# Editing a minibinder against a MarR-type protein

The target is an HTH marR-type domain-containing protein from Pseudomonadota.

Target sequence: MPIRSKCACTRVRRAARVLTSLYDEALATTGLTIAQFALLRAVGRLETPNVSELAEEMALERSTLGRNVLVLQRMRLLDVTEGDDLRARRITMTTRAQRLVSSCLPKWEQAQRKVEARLGKEGVSTLFGLLERLEAVT

Starting binder sequence: GEEEEEEEEEEEEEEQIEAANFGYQVYELLEAIEKGNAEKLWAEVFEEVKGNKKLYDMLLQNLQDDLKEVKDPDARRKIREYIRELKALR

Co-folded model of the target and the binder:
């Protein structure tokens, strides 16, 4: 039988890996990972963010986000305005990305329903509340 | 990745890009089937999955999923035909 860690970080990281696999499986037929789908959705929500704004939204270091944006740009899913001033560079979804994200949404919803089936709606609400409290620890 | 890593991360990135590009091609194929002009795109997609199990599985699953949703009899017939062609590759 597995021994379960009492370390909050270890437990949350394990849960994140399990959920990542669940959502990646649901999105597998689309060719996007859950991380890519989430980043594209964030760009849509923020309406032409710069790298700093997007990194803050995603809770990622700017360098990590920058690499992720470059990959999506190579996929022709993001456009980035050119220029030397990073703060002036704006990130937008291409028409290709908008169509792909829309087609992915039902698959993402299937993964959401599996989580709700496992935890119940009350369980999901409790989980989100606890996560918000953890994220405020900084 | 959060740290710059070696060839394994670069290979995984290229596979992700391949999968995303193919996923978009399949999305376009499904639209073309509904419009009745899928033949050219089908030929391209069909060639890409030869010898590529991951892309083969993606294509097959997309066609099977689409068959569950599509109502148009002509589109359904074409999807079934494409599924048959695809399974014949095995």
């Amino acid at each position: 039988m597995p021994i379960r860690s009492k370390c909050a970080c270890t437990r949350v990281r394990r849960a994140a890996r399990v959920l990542t696999s669940l959502y990646d499986e649901a999105l597998a037929t689309t060719g996007l990972t859950i991380a890519q789908f989430a980043l594209l959705r964030a760009v849509g929500r923020l309406e032409t963010p710069n790298v700093s704004e997007l990194a803050e939204e995603m809770a990622l270091e700017r360098s990590t986000l920058g690499r992720n944006v470059l990959v999506l740009q190579r996929m022709r899913l993001l456009d980035v305005t050119e220029g030397d001033d990073l703060r002036a560079r704006r990130i937008t979804m291409t028409t290709r990305a908008q169509r792909l994200v829309s087609s992915c949404l039902p698959k993402w919803e299937q993964a959401q329903r599996k989580v709700e089936a496992r935890l119940g709606k009350e369980g999901v609400s409790t989980l989100f509340g606890l996560l918000e409290r953890l994220e405020a620890v900084t | 990745g959060e740290e710059e890593e070696e060839e394994e991360e670069e290979e995984e990135e290229e596979e992700q890009i391949e999968a995303a590009n193919f996923g978009y091609q399949v999305y376009e194929l499904l639209e073309a089937i509904e419009k009745g002009n899928a033949e050219k795109l089908w030929a391209e997609v069909f060639e890409e999955v030869k010898g590529n199990k991951k892309l083969y599985d993606m294509l097959l699953q997309n066609l099977q999923d689409d068959l569950k949703e599509v109502k148009d009899p002509d589109a359904r017939r074409k999807i079934r035909e494409y599924i048959r062609e695809l399974k014949a590759l095995r």

All structures and outcomes here are computed predictions, and none comes from an experiment.

1. What does Q16T + N21D do to the starting design, the first baseline? On the binder's first helix, Gln16 hydrogen-bonds to target Gln36, and Asn21 to target Arg96. The modelled interface deteriorates sharply, and the mutant has no reliable placement. Threonine may be too short to reach Gln36, and aspartate, though it can pair with arginine, adds charge to an already acidic helix. Either edit could be responsible.

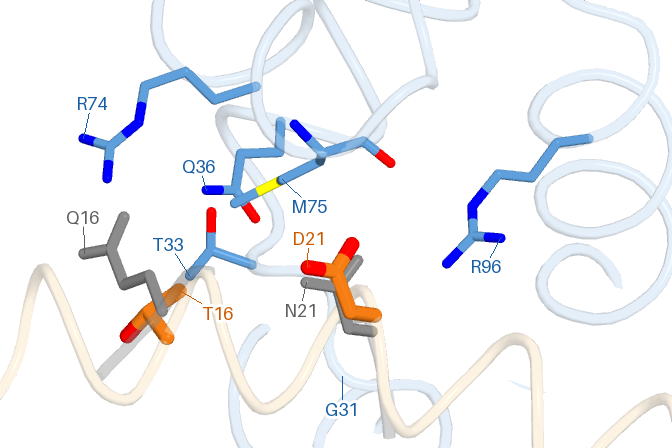
Q16T + N21D overlaid on the baseline pose near target Gln36 and Arg96, with old side chains gray, new ones orange and target residues blue. In every panel, a dashed line is a polar contact in that particular model; the text follows the consensus of the predictions, so the two can differ.

2. How does I17L + E31L fare? Binder Ile17 rests against target Val71, Arg74 and Met75, while binder Glu31, farther along the same helix, forms a salt bridge with target Arg99. Predicted binding is much weaker, with no trustworthy pose. Leucine cannot keep the salt bridge, and at position 17 its different branching may spoil the fit.

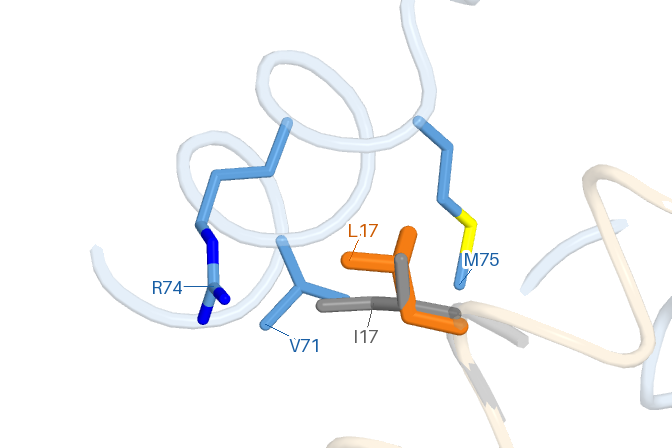
I17L overlaid on the baseline pose beside target Val71, Arg74 and Met75.

3. What follows from E3I + E4I? Both glutamates lie near the binder's N-terminus and make no lasting contact with the target. The modelled interface is essentially unchanged, so the baseline stays. The isoleucines find no steady partner either, which suggests why exchanging charge for hydrophobic bulk matters little here.

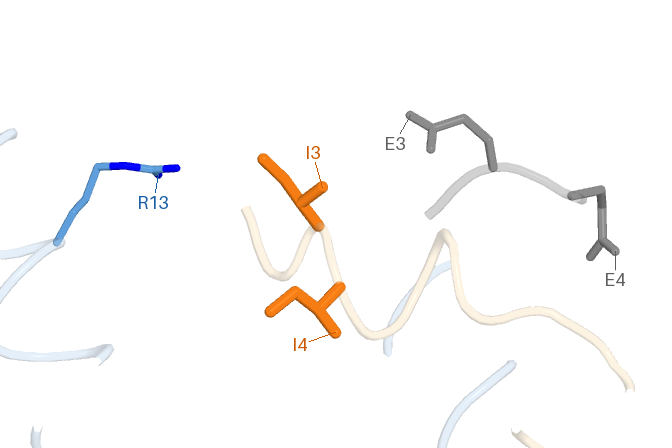
E3I + E4I with target Arg13, the old binder overlaid on the new pose.

4. What happens with Q16L + E31D? The edits replace the binder's partners for target Gln36 and Arg99, respectively. There is a large predicted loss, and the binding arrangement becomes uncertain. Leucine's side chain cannot hydrogen-bond, while aspartate keeps the negative charge but holds it one carbon closer to the backbone. Both polar links may suffer.

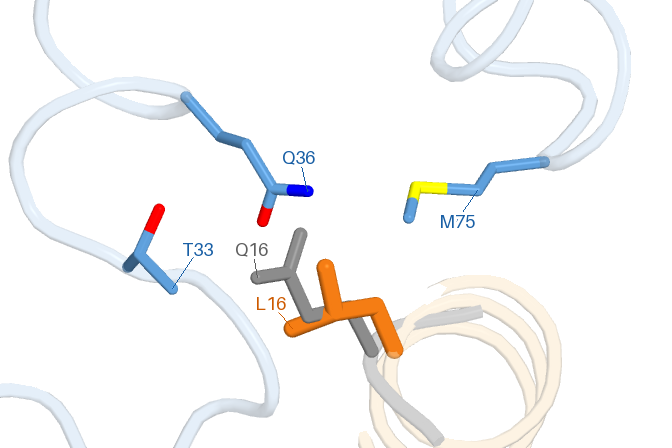
Q16L with target Thr33, Gln36 and Met75.

5. Where does E4D + M58E lead? Binder Glu4 has no steady target partner, and Met58, on the binder's third helix, only grazes the target from Ala28 to Gly31. The pair is expected to reduce affinity greatly, and no dependable pose emerges. Since position 4 has already tolerated isoleucine, suspicion falls on M58E, which would put a charge against an uncharged patch.

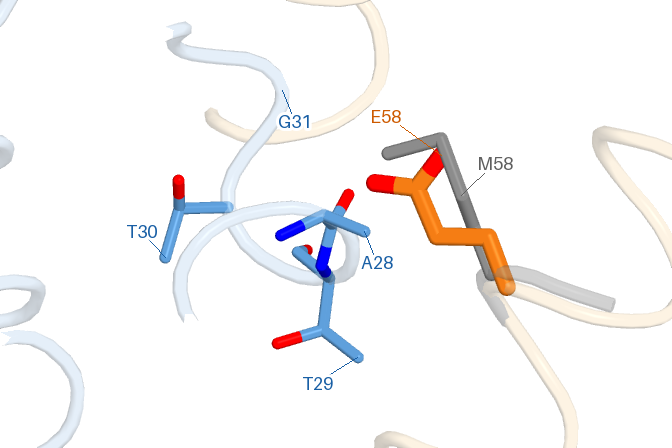
M58E overlaid on the baseline pose beside target Ala28, Thr29, Thr30 and Gly31.

6. How does the complex respond to Y24W + E31D? Binder Tyr24 lies against target Arg96 and hydrogen-bonds to Arg99, the partner of binder Glu31. Predicted binding is weaker, and the mutant cannot be placed with confidence. Tryptophan is bulkier and lacks tyrosine's hydroxyl, and aspartate has less reach than glutamate, so the hold on Arg99 may loosen from both sides.

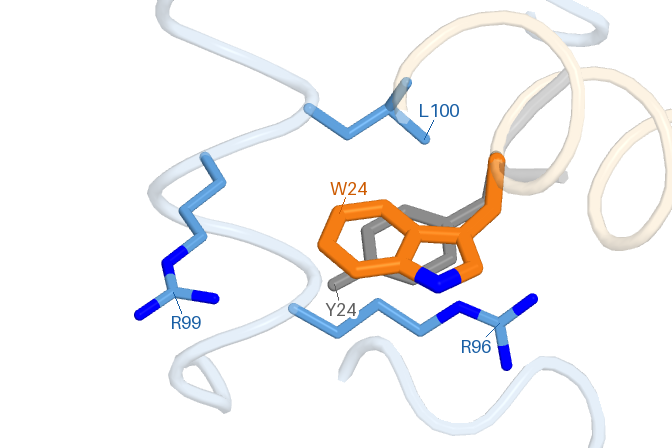
Y24W with target Arg96, Arg99 and Leu100.

7. What is the effect of E2R + E14Q + I17Y + M58S? In the binder, Glu2 has no steady partner, Glu14 forms a salt bridge with target Arg74, Ile17 meets target Val71, Arg74 and Met75, and Met58 skims the stretch around target Thr29. The modelled interface deteriorates badly, leaving no credible pose. Glutamine gives up the charge pairing and tyrosine may crowd the site, but the four edits cannot be separated.

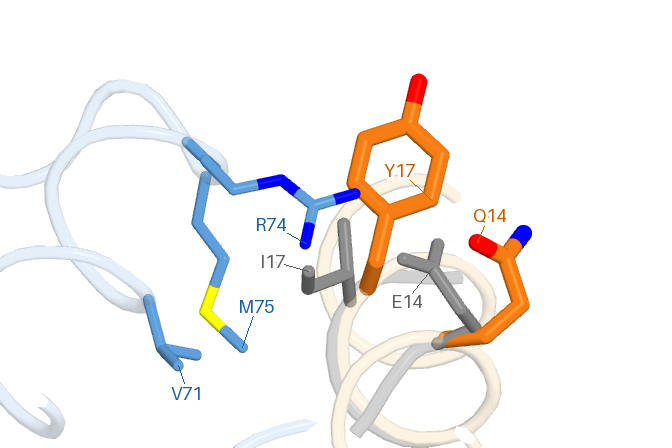
I17Y + E14Q overlaid on the baseline pose near target Val71, Arg74 and Met75.

8. What comes of E3D + E13I + I17A + A19L? Binder Glu13 touches target Val71 and pairs with Arg74, beside the contacts of binder Ile17. Binder Ala19 brushes target Thr30 and Gly31, and Glu3 has no lasting contact. The result is a heavy predicted loss, with the pose unresolved. Alanine at 17 removes most of a hydrophobic contact, one plausible cause, though the other edits may contribute.

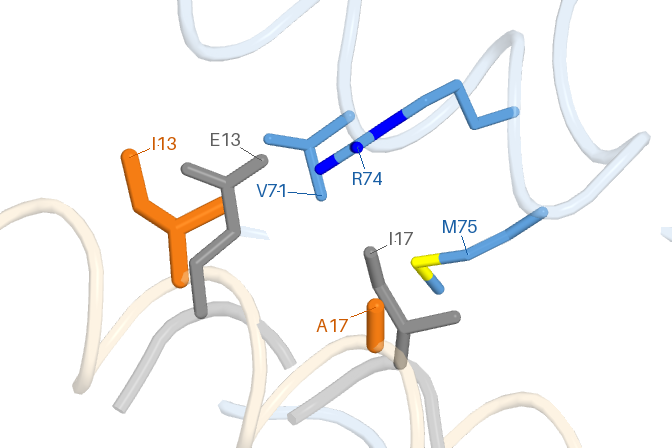
E13I + I17A with target Val71, Arg74 and Met75.

9. How does E13Q + A20P compare with the baseline? Binder Glu13 contacts target Val71 and Arg74, and binder Ala20 sits against target Met75. Predicted binding is far weaker, and no convincing placement remains. Proline lacks the backbone NH that a helix needs, so it probably distorts the main binding helix. Glutamine also forfeits the charge at 13.

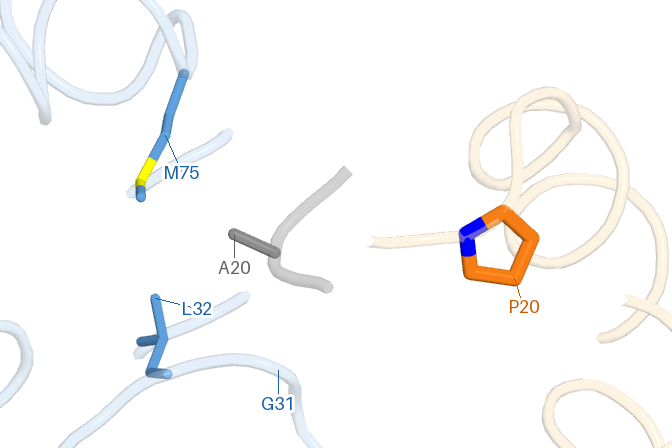
A20P overlaid on the baseline pose near target Gly31, Leu32 and Met75.

10. What does Q16F + Y27I bring? Binder Gln16 bonds to target Gln36, while binder Tyr27 hydrogen-bonds to target Arg99 and leans on both it and Ser103. These edits are expected to reduce affinity sharply, and the pose is unreliable. Phenylalanine puts a large nonpolar ring at a polar contact, which may be enough to explain the loss. The part played by Ile27 cannot be read from this pair.

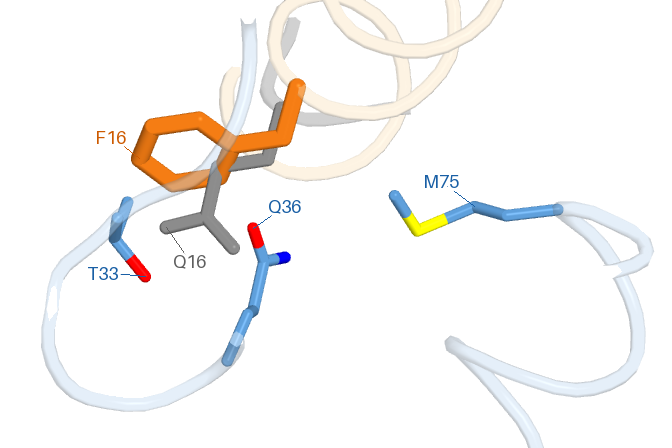
Q16F with target Thr33, Gln36 and Met75.

11. What about Q16T + Y27E? The same binder residues change, Gln16 facing target Gln36 and Tyr27 facing target Arg99 and Ser103. The modelled interface deteriorates severely, with no settled arrangement. Glutamate could in principle pair with Arg99, but it offers less nonpolar surface than tyrosine. Each mutant lacking Gln16 has so far fared poorly, which hints that its length and amide both matter.

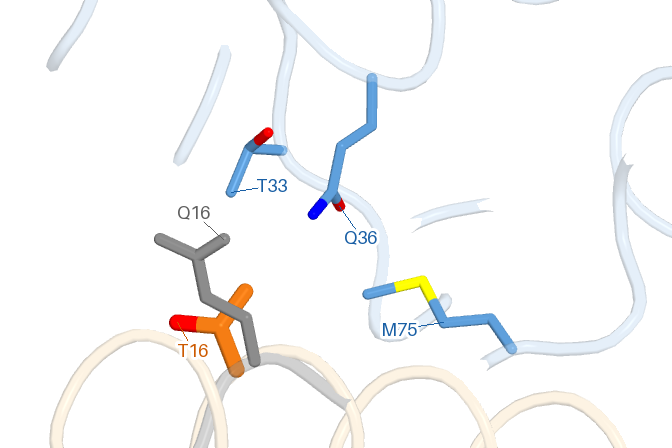
Q16T overlaid on the baseline pose beside target Thr33, Gln36 and Met75.

12. How does I17V + Q61Y turn out? Binder Ile17 covers target Val71, Arg74 and Met75, and Gln61, on the binder's third helix, rests on target Thr29. A large predicted loss follows, and the mutant's position is in doubt. Valine is one carbon smaller and may leave a gap, while tyrosine may be too bulky beside Thr29.

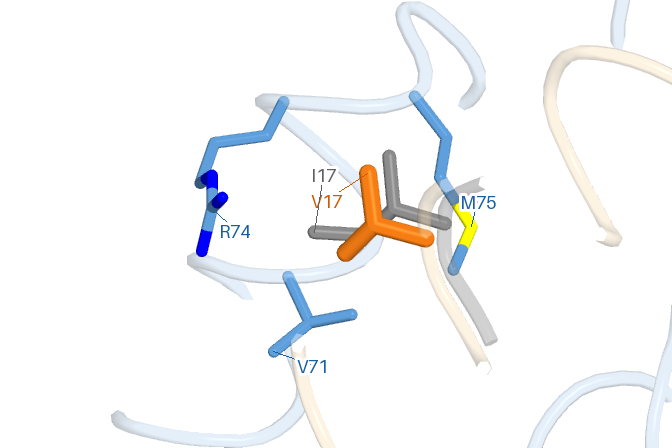
I17V with target Val71, Arg74 and Met75.

13. What does E18R + A20V change? On the first helix, binder Glu18 has no steady target contact, and Ala20 touches target Met75. Predicted binding is much stronger, and this mutant becomes the baseline. Val20 keeps Met75 and also reaches target Gly31 and Leu32, apparently filling space that alanine left empty. Arg18 finds no lasting partner, so the contacts point to valine, although an indirect benefit from arginine remains possible.

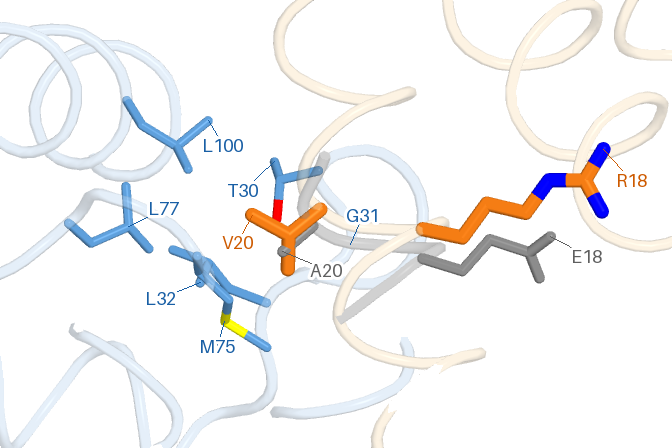
A20V + E18R with target residues including Gly31, Leu32 and Met75.

14. What happens when Y27I + D66F is added? In this baseline, binder Tyr27 lies against target Arg99 and Ser103 without its earlier hydrogen bond, and Asp66, on the third helix, has no steady partner. The modelled interface improves, and both edits are carried forward. Ile27 touches target Leu100 and Ser103, while Phe66 makes no lasting target contact. Isoleucine against leucine is a plausible hydrophobic match, which suggests that mutant 10 suffered mainly from Q16F, though the backgrounds differ.

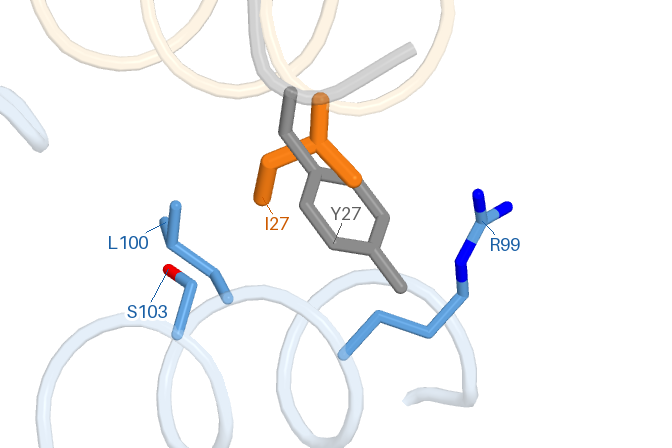
Y27I with target Arg99, Leu100 and Ser103.

15. How does Q16P + G23R fare? Binder Gln16 now hydrogen-bonds to the backbone of target Gly31 and touches Met75, while binder Gly23 just skims target Thr30. The predicted loss is steep, and no pose can be trusted. Proline removes the side-chain amide and may kink the helix, and arginine may not fit where glycine approaches the target.

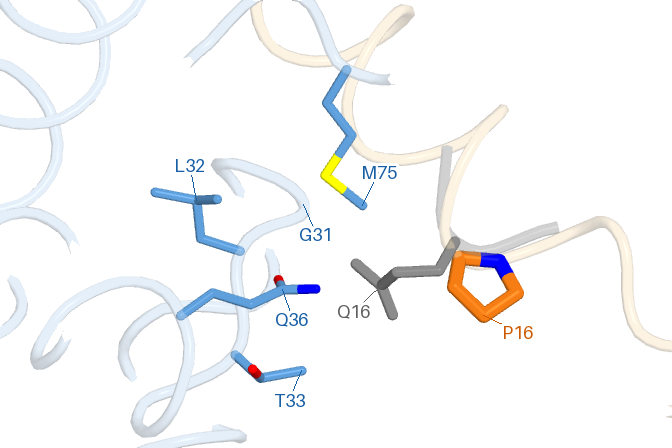
Q16P overlaid on the baseline pose near target Gly31, Gln36 and Met75.

16. What results from Q16L + N21Y + I27Y + Q61S? Binder Gln16 contacts target Gly31 and Met75, Asn21 bonds to target Arg96, Ile27 meets target Leu100 and Ser103, and Gln61 touches target Thr29. Together the edits are expected to reduce affinity greatly, and the placement is uncertain. Tyr27 was compatible with earlier baselines, so losing the amides at 16, 21 and 61 seems the likelier cause.

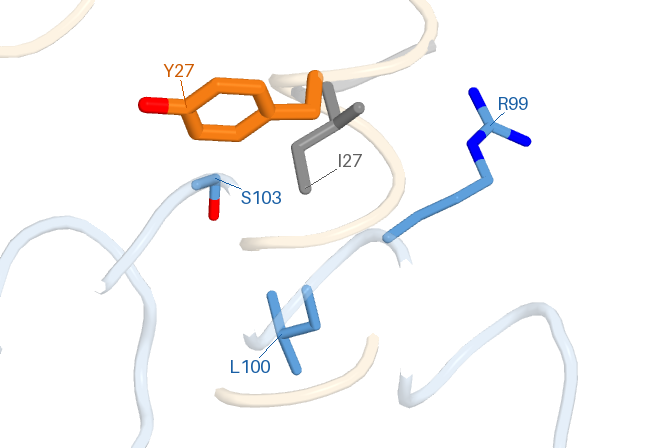
I27Y overlaid on the baseline pose beside target Arg99, Leu100 and Ser103.

17. What is the effect of G1N + E13I + V45A + K87E? Binder Glu13 touches target Val71 and forms a salt bridge with Arg74. The binder's Gly1, Val45 (second helix) and Lys87 (fourth helix) have no steady target contacts. There is a predicted gain, and all four edits are kept. Ile13 retains Val71, and the other new residues still make no lasting contact. Binder Glu10 now pairs with target Arg74, Val20 extends to target Leu77, and Gln16 leaves target Met75. Isoleucine plausibly suits the nonpolar Val71 while Glu10 supplies the charge, but no edit is tested alone.

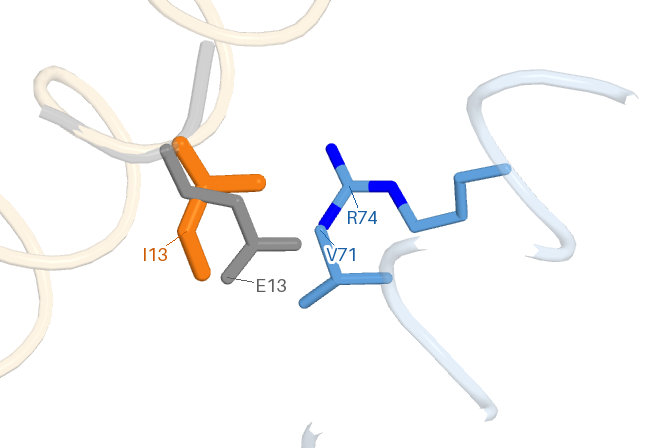
E13I with target Val71 and Arg74.

Mutant 17 is the best design overall, with a confidently modelled interface and much stronger predicted binding than the start. It carries G1N + E13I + E18R + A20V + Y27I + V45A + D66F + K87E.

Final binder sequence: NEEEEEEEEEEEIEEQIRAVNFGYQVIELLEAIEKGNAEKLWAEAFEEVKGNKKLYDMLLQNLQDFLKEVKDPDARRKIREYIRELEALR

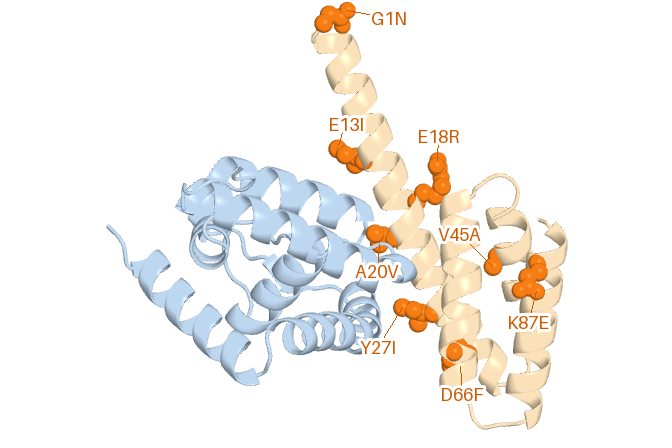
The final complex, with the target pale blue, the binder pale orange and side chains that differ from the start as orange spheres.

For this target, the predictions favor an unbroken first helix with compact, branched hydrophobic side chains. In the binder, Ile13 meets target Val71, Ile17 meets Arg74 and Met75, Val20 fits among Gly31, Leu32, Met75 and Leu77, and Ile27 meets Leu100 and Ser103.

They also favor keeping polar partners alongside these. Binder Gln16 bonds to target Gln36, Asn21 to Arg96 and Tyr24 to Arg99, while binder Glu10 and Glu31 pair with target Arg74 and Arg99. On the third helix, Met58 and Gln61 rest on target Thr29, Asn62 bonds to its backbone, and Asp65 pairs with target Lys107.

The models argue against replacing binder Gln16, Ile17 or Glu31, even with similar residues, and against proline within the binding helix, a charge at 58 or bulk at 23. Each warning rests on combined edits, so it is firmest where losses recur, as at 16 and 17.